Designing a minibinder against an XRE family transcriptional regulator

The target is an XRE family transcriptional regulator from the Terrabacteria group, possibly a single domain of the full protein. Its binding site is a largely hydrophobic surface formed by helices and neighbouring loops.

Target sequence: MKDLRKLLGIRIKELRQELNMTQEQLAEIANIDIRTISNAECGATFPSKCLIDIADALKVKLPELFDFEHLKYDDTQKIEYIIEKLPSLTPQEIETVFRVVKAMR

Starting binder, 72 residues long: SSEKLREYFKKISPEELLKIIEDIDNNPEKAEEYVEAFKGQITEEKAKFLREHKSFPAYYLYAKLGGDYLNQ

In silico complex, binder last:
């Protein structure tokens, strides 16, 4: 469960930052102690009593807090996955990937 | 395997979910196996039990399985 707690903490931070909120602002909106937010984000604790309050303050449903698929990979692993998948893409899919990557430079 | 777990899960009480929660707590790698086996099998009573248990394994199962029982 420690790895999953760490992923939850990263996910909470990710969602908070997408809303341009500080930990203090999230704690205020959720009406909880800021230390609860900081401990949850670093994976030190699981915020069992206030998890739903945190989800509400982040404007997400509870399942979105546990959406970890994109967090299970570091950049190297993401690159490896893309390289392995490229040969199986259709020509249209390759064109889409090419255009997106080129637009990012 | 997963088929046997699905049949088992359909028949157990919400209280027997405690054994599954403890098994995940002791064996975290099994969490995804339980999620896959229970997919589509969660009942409102089981989802409520998981939500009210408030442990990490219970909330994890609830989030992966029980989000559908109210409004999806």
């Amino acid at each position: 469960m420690k790895d999953l707690r760490k992923l939850l903490g990263i996910r909470i931070k990710e969602l908070r930052q997408e809303l341009n909120m500080t930990q203090e602002q999230l704690a205020e909106i959720a009406n909880i102690d800021i230390r609860t937010i900081s401990n949850a984000e670093c994976g030190a604790t699981f915020p069992s009593k206030c998890l739903i309050d945190i989800a509400d303050a982040l404007k997400v449903k509870l399942p979105e807090l546990f959406d970890f698929e994109h967090l299970k990979y570091d950049d190297t692993q993401k690159i490896e996955y893309i390289i392995e998948k490229l040969p199986s893409l259709t020509p249209q899919e390759i064109e889409t990937v090419f255009r997106v990557v080129k637009a990012m430079r | 395997s997963s088929e046997k777990l699905r049949e088992y899960f359909k028949k157990i009480s919400p209280e027997e979910l405690l054994k599954i929660i403890e098994d995940i707590d002791n064996n975290p790698e099994k969490a995804e196996e339980y999620v896959e086996a229970f997919k589509g099998q969660i009942t409102e009573e089981k989802a409520k039990f998981l939500r009210e248990h408030k442990s990490f394994p219970a909330y994890y199962l609830y989030a992966k399985l029980g989000g559908d029982y109210l409004n999806q």

The starting binder engages the site mainly through its fifth helix, where Phe56, Pro57, Tyr59, Tyr60, Tyr62, Ala63 and Lys64 meet the target. Each round makes substitutions in the best design so far, called the template. Nothing here has been assayed, so all structures and effects on binding are a model's predictions.

Round 1. The binder changes asparagine 27 to aspartate, glycine 40 to aspartate and phenylalanine 56 to alanine. The first two are loop residues without steady target contact, while Phe56 lies against target Met1, Leu4, Arg5, Phe46 and Phe66. The variant is predicted to bind more weakly and is set aside. It cannot be placed reliably on the target. Losing a large hydrophobic ring is a likely cause, though the aspartates may contribute.

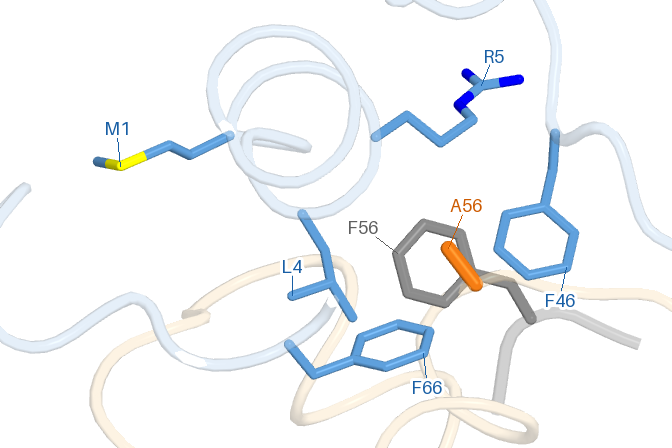
Phenylalanine 56 to alanine, with the old side chain in gray, the new one in orange, and target Met1, Leu4, Arg5, Phe46 and Phe66 in blue. Throughout, dashed lines are the polar contacts of just the one model drawn; some don't hold up in repeat predictions, and the text doesn't count them.

Round 2. The substitutions are glutamate 32 to arginine and alanine 63 to serine. Glu32, in helix 3, grazes target Lys72, and Ala63 rests on target Phe66. The predicted effect is strongly negative, with no dependable binding arrangement. A hydroxyl may be costly to bury against an aromatic ring, but the charge reversal could also be responsible.

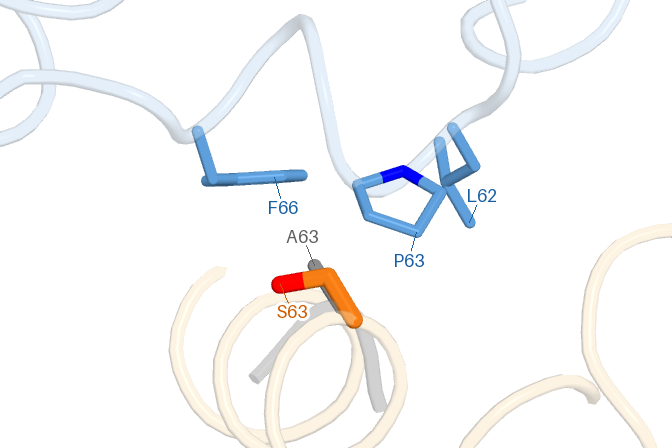
Alanine 63 to serine, beside target Leu62, Pro63 and Phe66.

Round 3. This round changes glutamate 32 to leucine, arginine 51 to asparagine and tyrosine 59 to methionine. Glu32 brushes target Lys72, Arg51 in helix 4 brushes target Ile52, and Tyr59 covers target Phe46, Leu51, Leu62 and Phe66. The combination is predicted to be harmful. Its contacts are uncertain, but a flexible methionine plausibly fills this broad patch less well than a ring.

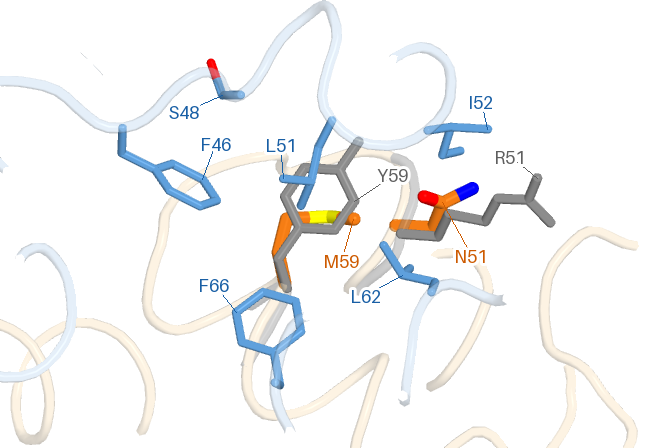
Tyrosine 59 to methionine and arginine 51 to asparagine, near target Phe46, Leu51, Ile52 and Leu62.

Round 4. The changes are alanine 31 to leucine in helix 3 and glutamate 45 to lysine in helix 4. Neither original residue touches the target consistently. The variant is predicted to bind more tightly and becomes the template. Leu31 just reaches target Leu4, and Lys45 has no steady partner. Extra hydrophobic cover may help, but so light a contact hardly explains the gain.

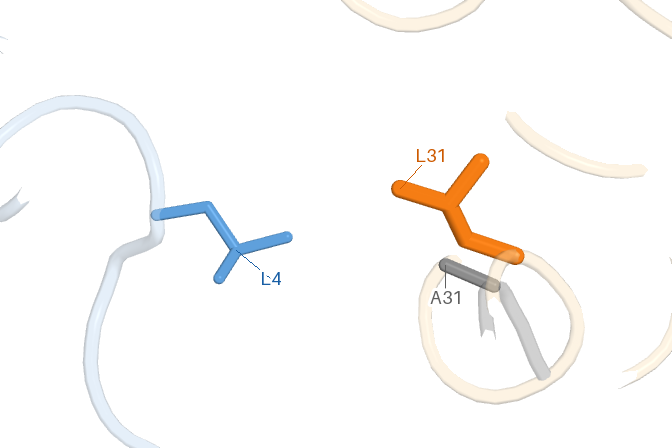
Alanine 31 to leucine, beside target Leu4.

Round 5. Three loop positions change: lysine 54 to tryptophan, serine 55 to threonine and leucine 70 to valine. Lys54 lies against target Ser48, Ser55 skims target Phe46, and Leu70 has no steady contact. The set is predicted to be very damaging, and the binder's position becomes uncertain. Added bulk just before helix 5 may interfere with its seating.

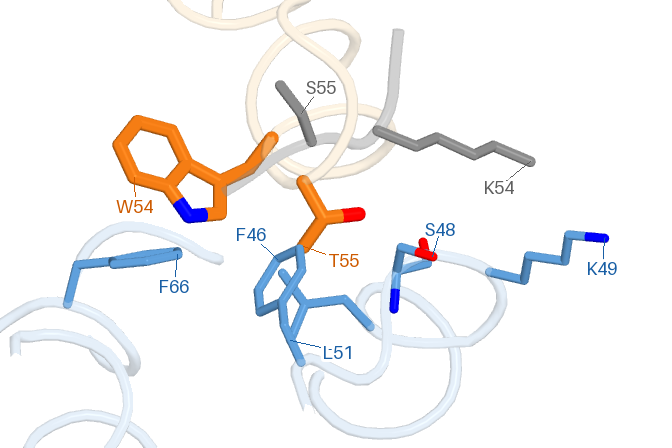
Lysine 54 to tryptophan and serine 55 to threonine, overlaid on the template's pose near target Phe46, Ser48 and Lys49.

Round 6. Here the substitutions are lysine 54 to glycine and tyrosine 59 to alanine. Lys54 meets target Ser48, and in this template Tyr59 spans target Phe46, Leu51, Ile52, Leu62 and Phe66. The predicted effect is negative. Ala59 retains only target Phe46, and Gly54 grazes target Phe46 and Ser48. Binder Phe56 picks up target Phe68, apparently too little to offset the lost packing.

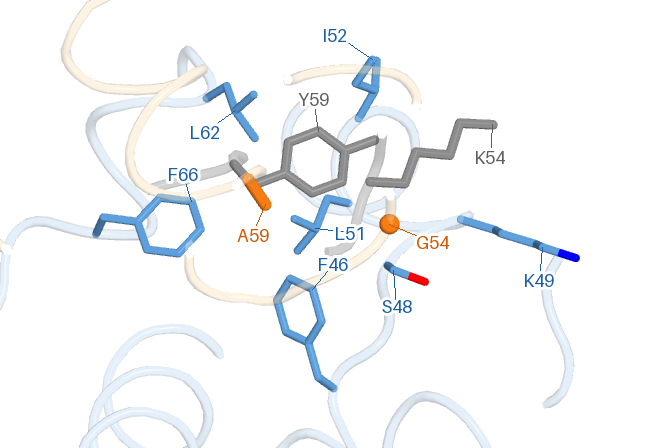
Tyrosine 59 to alanine and lysine 54 to glycine, with target Phe46, Ser48, Leu51, Ile52 and Leu62.

Round 7. The variant pairs lysine 54 to tryptophan with phenylalanine 56 to isoleucine. Lys54 touches target Ser48, and Phe56 sits among target Leu4, Arg5, Leu8, Phe46 and Phe66. This design is predicted to bind much more weakly, and no trustworthy complex emerges. Isoleucine is hydrophobic but may lack the ring's reach. Trp54, shared with round 5, is also suspect.

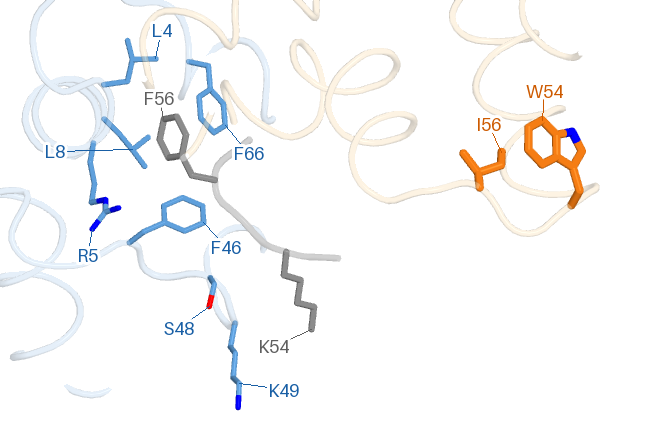
Phenylalanine 56 to isoleucine and lysine 54 to tryptophan, overlaid on the template's pose near target Leu4, Leu8, Phe46, Ser48 and Phe66.

Round 8. Two side chains grow: leucine 31 to phenylalanine and tyrosine 59 to tryptophan. Leu31 lightly touches target Leu4, and Tyr59 covers the patch around target Leu51. The pair is predicted to be very harmful. Crowding is possible, but without a reliable structure it cannot be assigned to either ring.

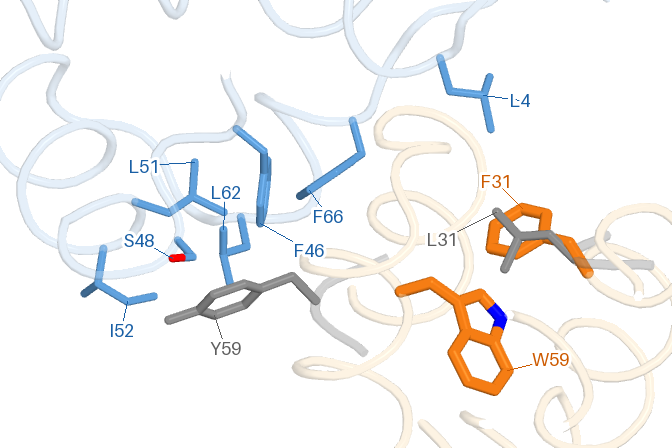
Tyrosine 59 to tryptophan and leucine 31 to phenylalanine, overlaid on the template's pose near target Leu4, Phe46, Leu51 and Leu62.

Round 9. Helix 5 changes tyrosine 59 to leucine, tyrosine 60 to valine and alanine 63 to tyrosine. All three original residues touch target Phe66, with Ala63 also meeting target Leu62 and Tyr59 extending across the patch around target Leu51. The predicted effect is strongly negative, and the new contacts cannot be established. Removing two rings and adding one elsewhere probably spoils the fit of this helical face.

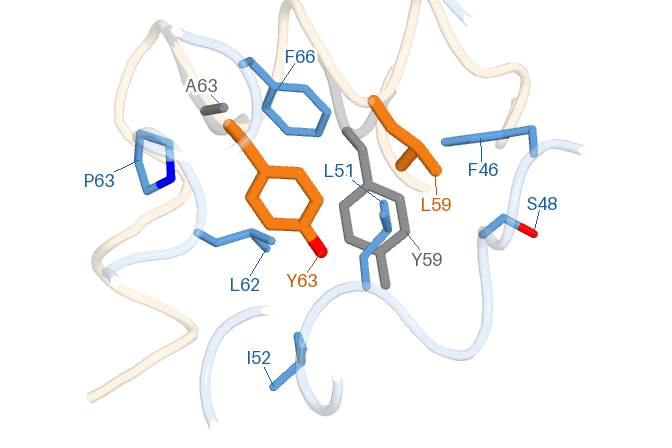
Tyrosine 59 to leucine and alanine 63 to tyrosine, near target Phe46, Leu51, Leu62 and Phe66.

Round 10. The substitutions are tyrosine 62 to tryptophan and alanine 63 to leucine. Both original residues rest on target Leu62, and Ala63 also on target Phe66. The variant is predicted to bind far more weakly and has no well-defined placement. Together with rounds 2 and 9, this suggests that position 63 suits a small nonpolar residue, although none of these rounds changes it alone.

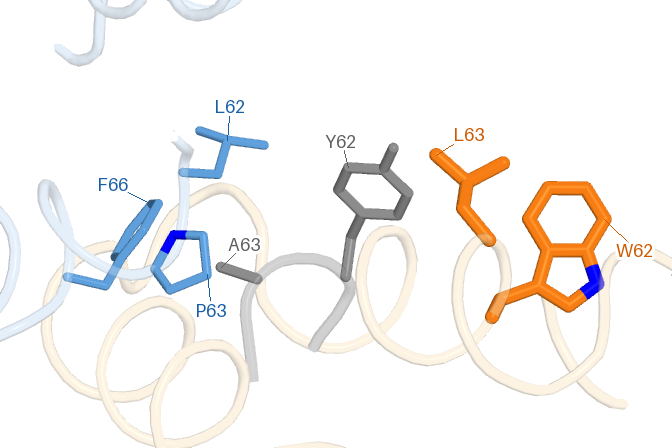
Alanine 63 to leucine and tyrosine 62 to tryptophan, overlaid on the template's pose near target Leu62, Pro63 and Phe66.

Round 11. This round changes tyrosine 8 to lysine, lysine 54 to glutamine and tyrosine 59 to tryptophan. Tyr8, in helix 1, has no steady contact, Lys54 meets target Ser48, and Tyr59 occupies its hydrophobic patch. The set is predicted to be advantageous and enters the template. Gln54 hydrogen bonds to target Ser48. Trp59 lies against target Phe46, Ser48, Leu51, Ile52 and Leu62 and hydrogen bonds to the Ser48 backbone. Elsewhere, binder Phe56 gains target Phe68, and binder Lys64 forms a salt bridge with target Asp67. Tryptophan probably suits this spot by combining a broad face with a hydrogen bond donor. The loss in round 8 may therefore reflect Phe31, or the absence of this round's other substitutions.

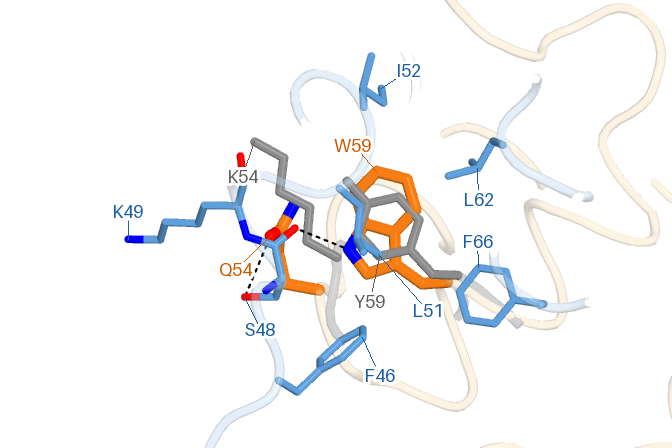
Tyrosine 59 to tryptophan and lysine 54 to glutamine, with target Phe46, Ser48, Leu51, Ile52 and Leu62.

Round 12. The changes are isoleucine 20 to valine in helix 2 and lysine 46 to histidine in helix 4, both at positions without steady target contact. They are predicted to be tolerated, with essentially no change, and the template stays. The new residues also remain off the interface, which fits a neutral result.

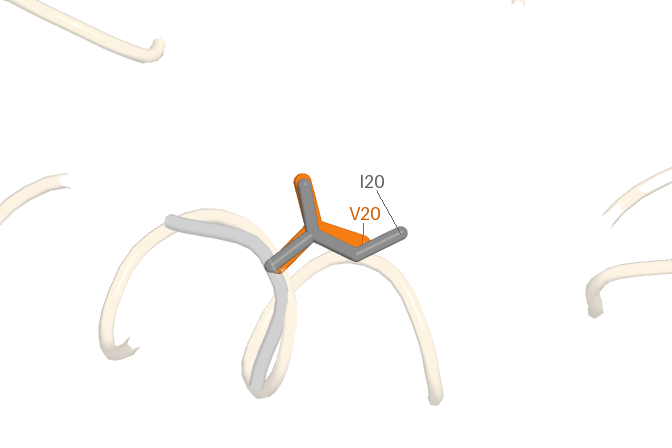
Isoleucine 20 to valine, with no target residue near enough to draw.

Round 13. The substitutions are phenylalanine 56 to alanine and tryptophan 59 to alanine. Between them, these rings cover much of the site, from target Met1 and Leu8 to target Ile52 and Leu62. The pair is predicted to be severely damaging, leaving no credible bound arrangement. Two methyl groups presumably cannot replace so much buried hydrophobic surface.

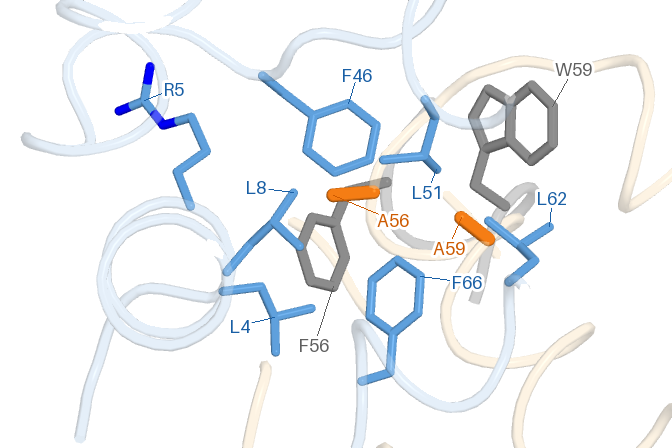
Phenylalanine 56 to alanine and tryptophan 59 to alanine, with target Leu4, Leu8, Phe46, Leu51, Leu62 and Phe66.

Round 14. Helix 3 changes phenylalanine 38 to leucine, and helix 4 changes lysine 46 to histidine and histidine 53 to asparagine. None of these residues steadily touches the target. The predicted effect is positive, and all three are carried forward. The replacements make no steady contacts either, so the interface does not explain the gain. An effect on the binder's own fold is possible.

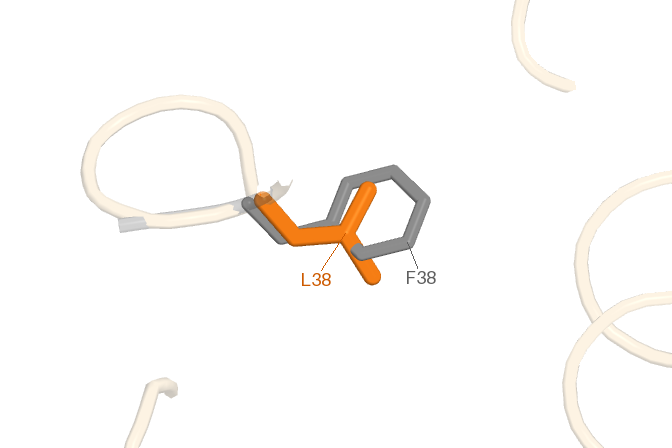
Phenylalanine 38 to leucine, with no target residue close enough to show.

Round 15. The variant combines isoleucine 20 to valine with glutamine 41 to tyrosine, the latter in a loop. Neither position has a steady target partner. The pair is predicted to be helpful and joins the template, again without contacts to explain why. Val20 belongs to the neutral pair of round 12, but the differing backgrounds prevent crediting Tyr41 alone.

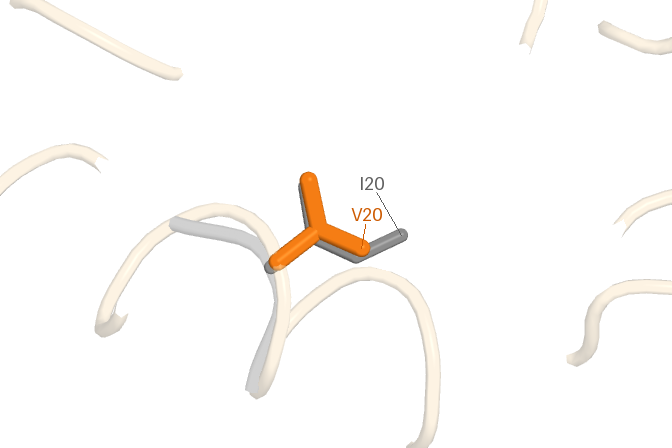
Isoleucine 20 to valine, with no target residue within drawing range.

Round 16. The substitutions are leucine 31 to tyrosine, arginine 51 to glutamate and leucine 70 to isoleucine. Leu31 grazes target Leu4, Arg51 grazes target Ile52, and Leu70 now rests on target Pro63. The variant is predicted to bind much more weakly. Tyr31 presses against target Met1 and Leu4, while binder Pro28 loses Met1. Ile70 trades target Pro63 for a faint touch on target Leu62, Glu51 still skims target Ile52, and binder Lys64 gains a hydrogen bond to the backbone of target Phe66. A ring at position 31 may disturb the fit, consistent with round 8, though the charge reversal or the lost proline contact could also matter.

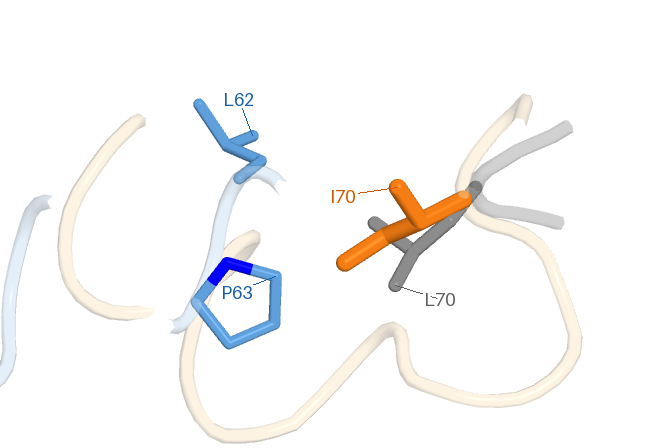
Leucine 70 to isoleucine, beside target Leu62 and Pro63.

Round 17. This round changes phenylalanine 56 to tyrosine, lysine 64 to asparagine and leucine 70 to alanine. Phe56 contacts target Met1, Leu4, Arg5, Leu8, Phe46 and Phe66. Lys64 lies on target Phe66 and pairs with target Asp67, and Leu70 meets target Pro63. The predicted effect is negative, so the template stands. Tyr56 keeps the ring's contacts and adds a hydrogen bond to the backbone of target Leu4. However, Asn64 loses both partners, Ala70 only brushes target Leu62, and binder Trp59 loses its packing against target Ser48. These losses plausibly outweigh the new bond.

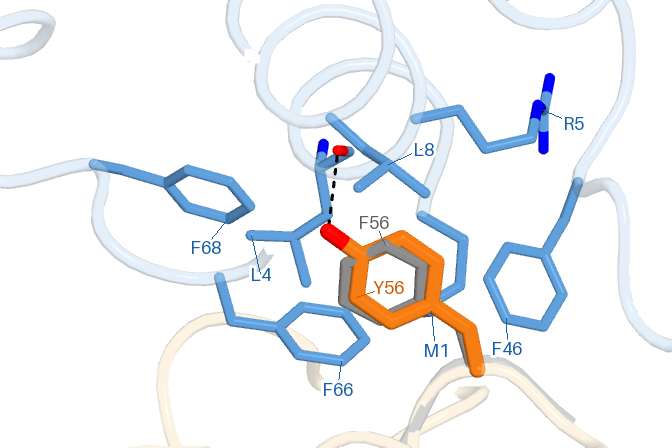
Phenylalanine 56 to tyrosine, among target Met1, Leu4, Arg5, Leu8, Phe46 and Phe66.

The best design overall comes from round 15. It has a confidently modelled interface and is predicted to bind far more tightly than the start. It carries Leu31 and Lys45 from round 4; Lys8, Gln54 and Trp59 from round 11; Leu38, His46 and Asn53 from round 14; and Val20 and Tyr41 from round 15.

Final sequence: SSEKLREKFKKISPEELLKVIEDIDNNPEKLEEYVEALKGYITEKHAKFLRENQSFPAWYLYAKLGGDYLNQ

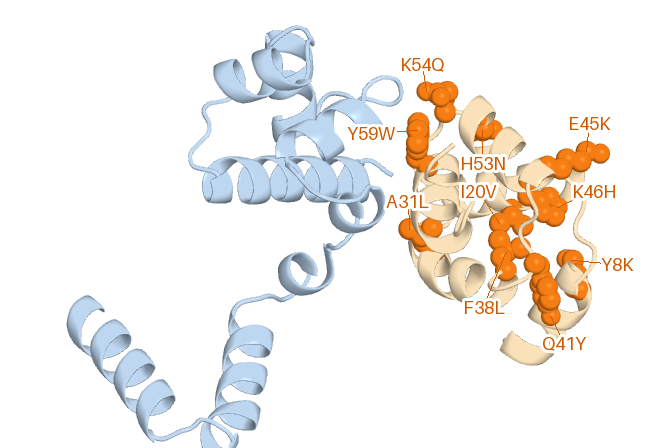
The final complex, with the target in pale blue, the binder in pale orange and side chains that differ from the start as orange spheres.

The predictions favor a binder with two aromatic anchors on helix 5. Phenylalanine at position 56 sits among target Leu4, Leu8, Phe46 and Phe66, and tryptophan at 59 covers target Leu51, Ile52 and Leu62 while bonding to the backbone of target Ser48. Binder Tyr60, Tyr62 and a small Ala63 complete the face over target Leu62, Phe66 and Phe68. At the rim, the favored design has glutamine at 54 beside target Ser48, lysine at 64 paired with target Asp67, leucine at 70 on target Pro63, and prolines at 28 and 57 on target Met1.

The predictions disfavor variants that shrink either anchor, put a polar or bulky residue at 63, place tryptophan at 54 or a ring at 31, or shorten residues 64 and 70 together. Positions away from the interface can also improve predicted binding. Because every round combines substitutions, each preference for a single position remains an inference.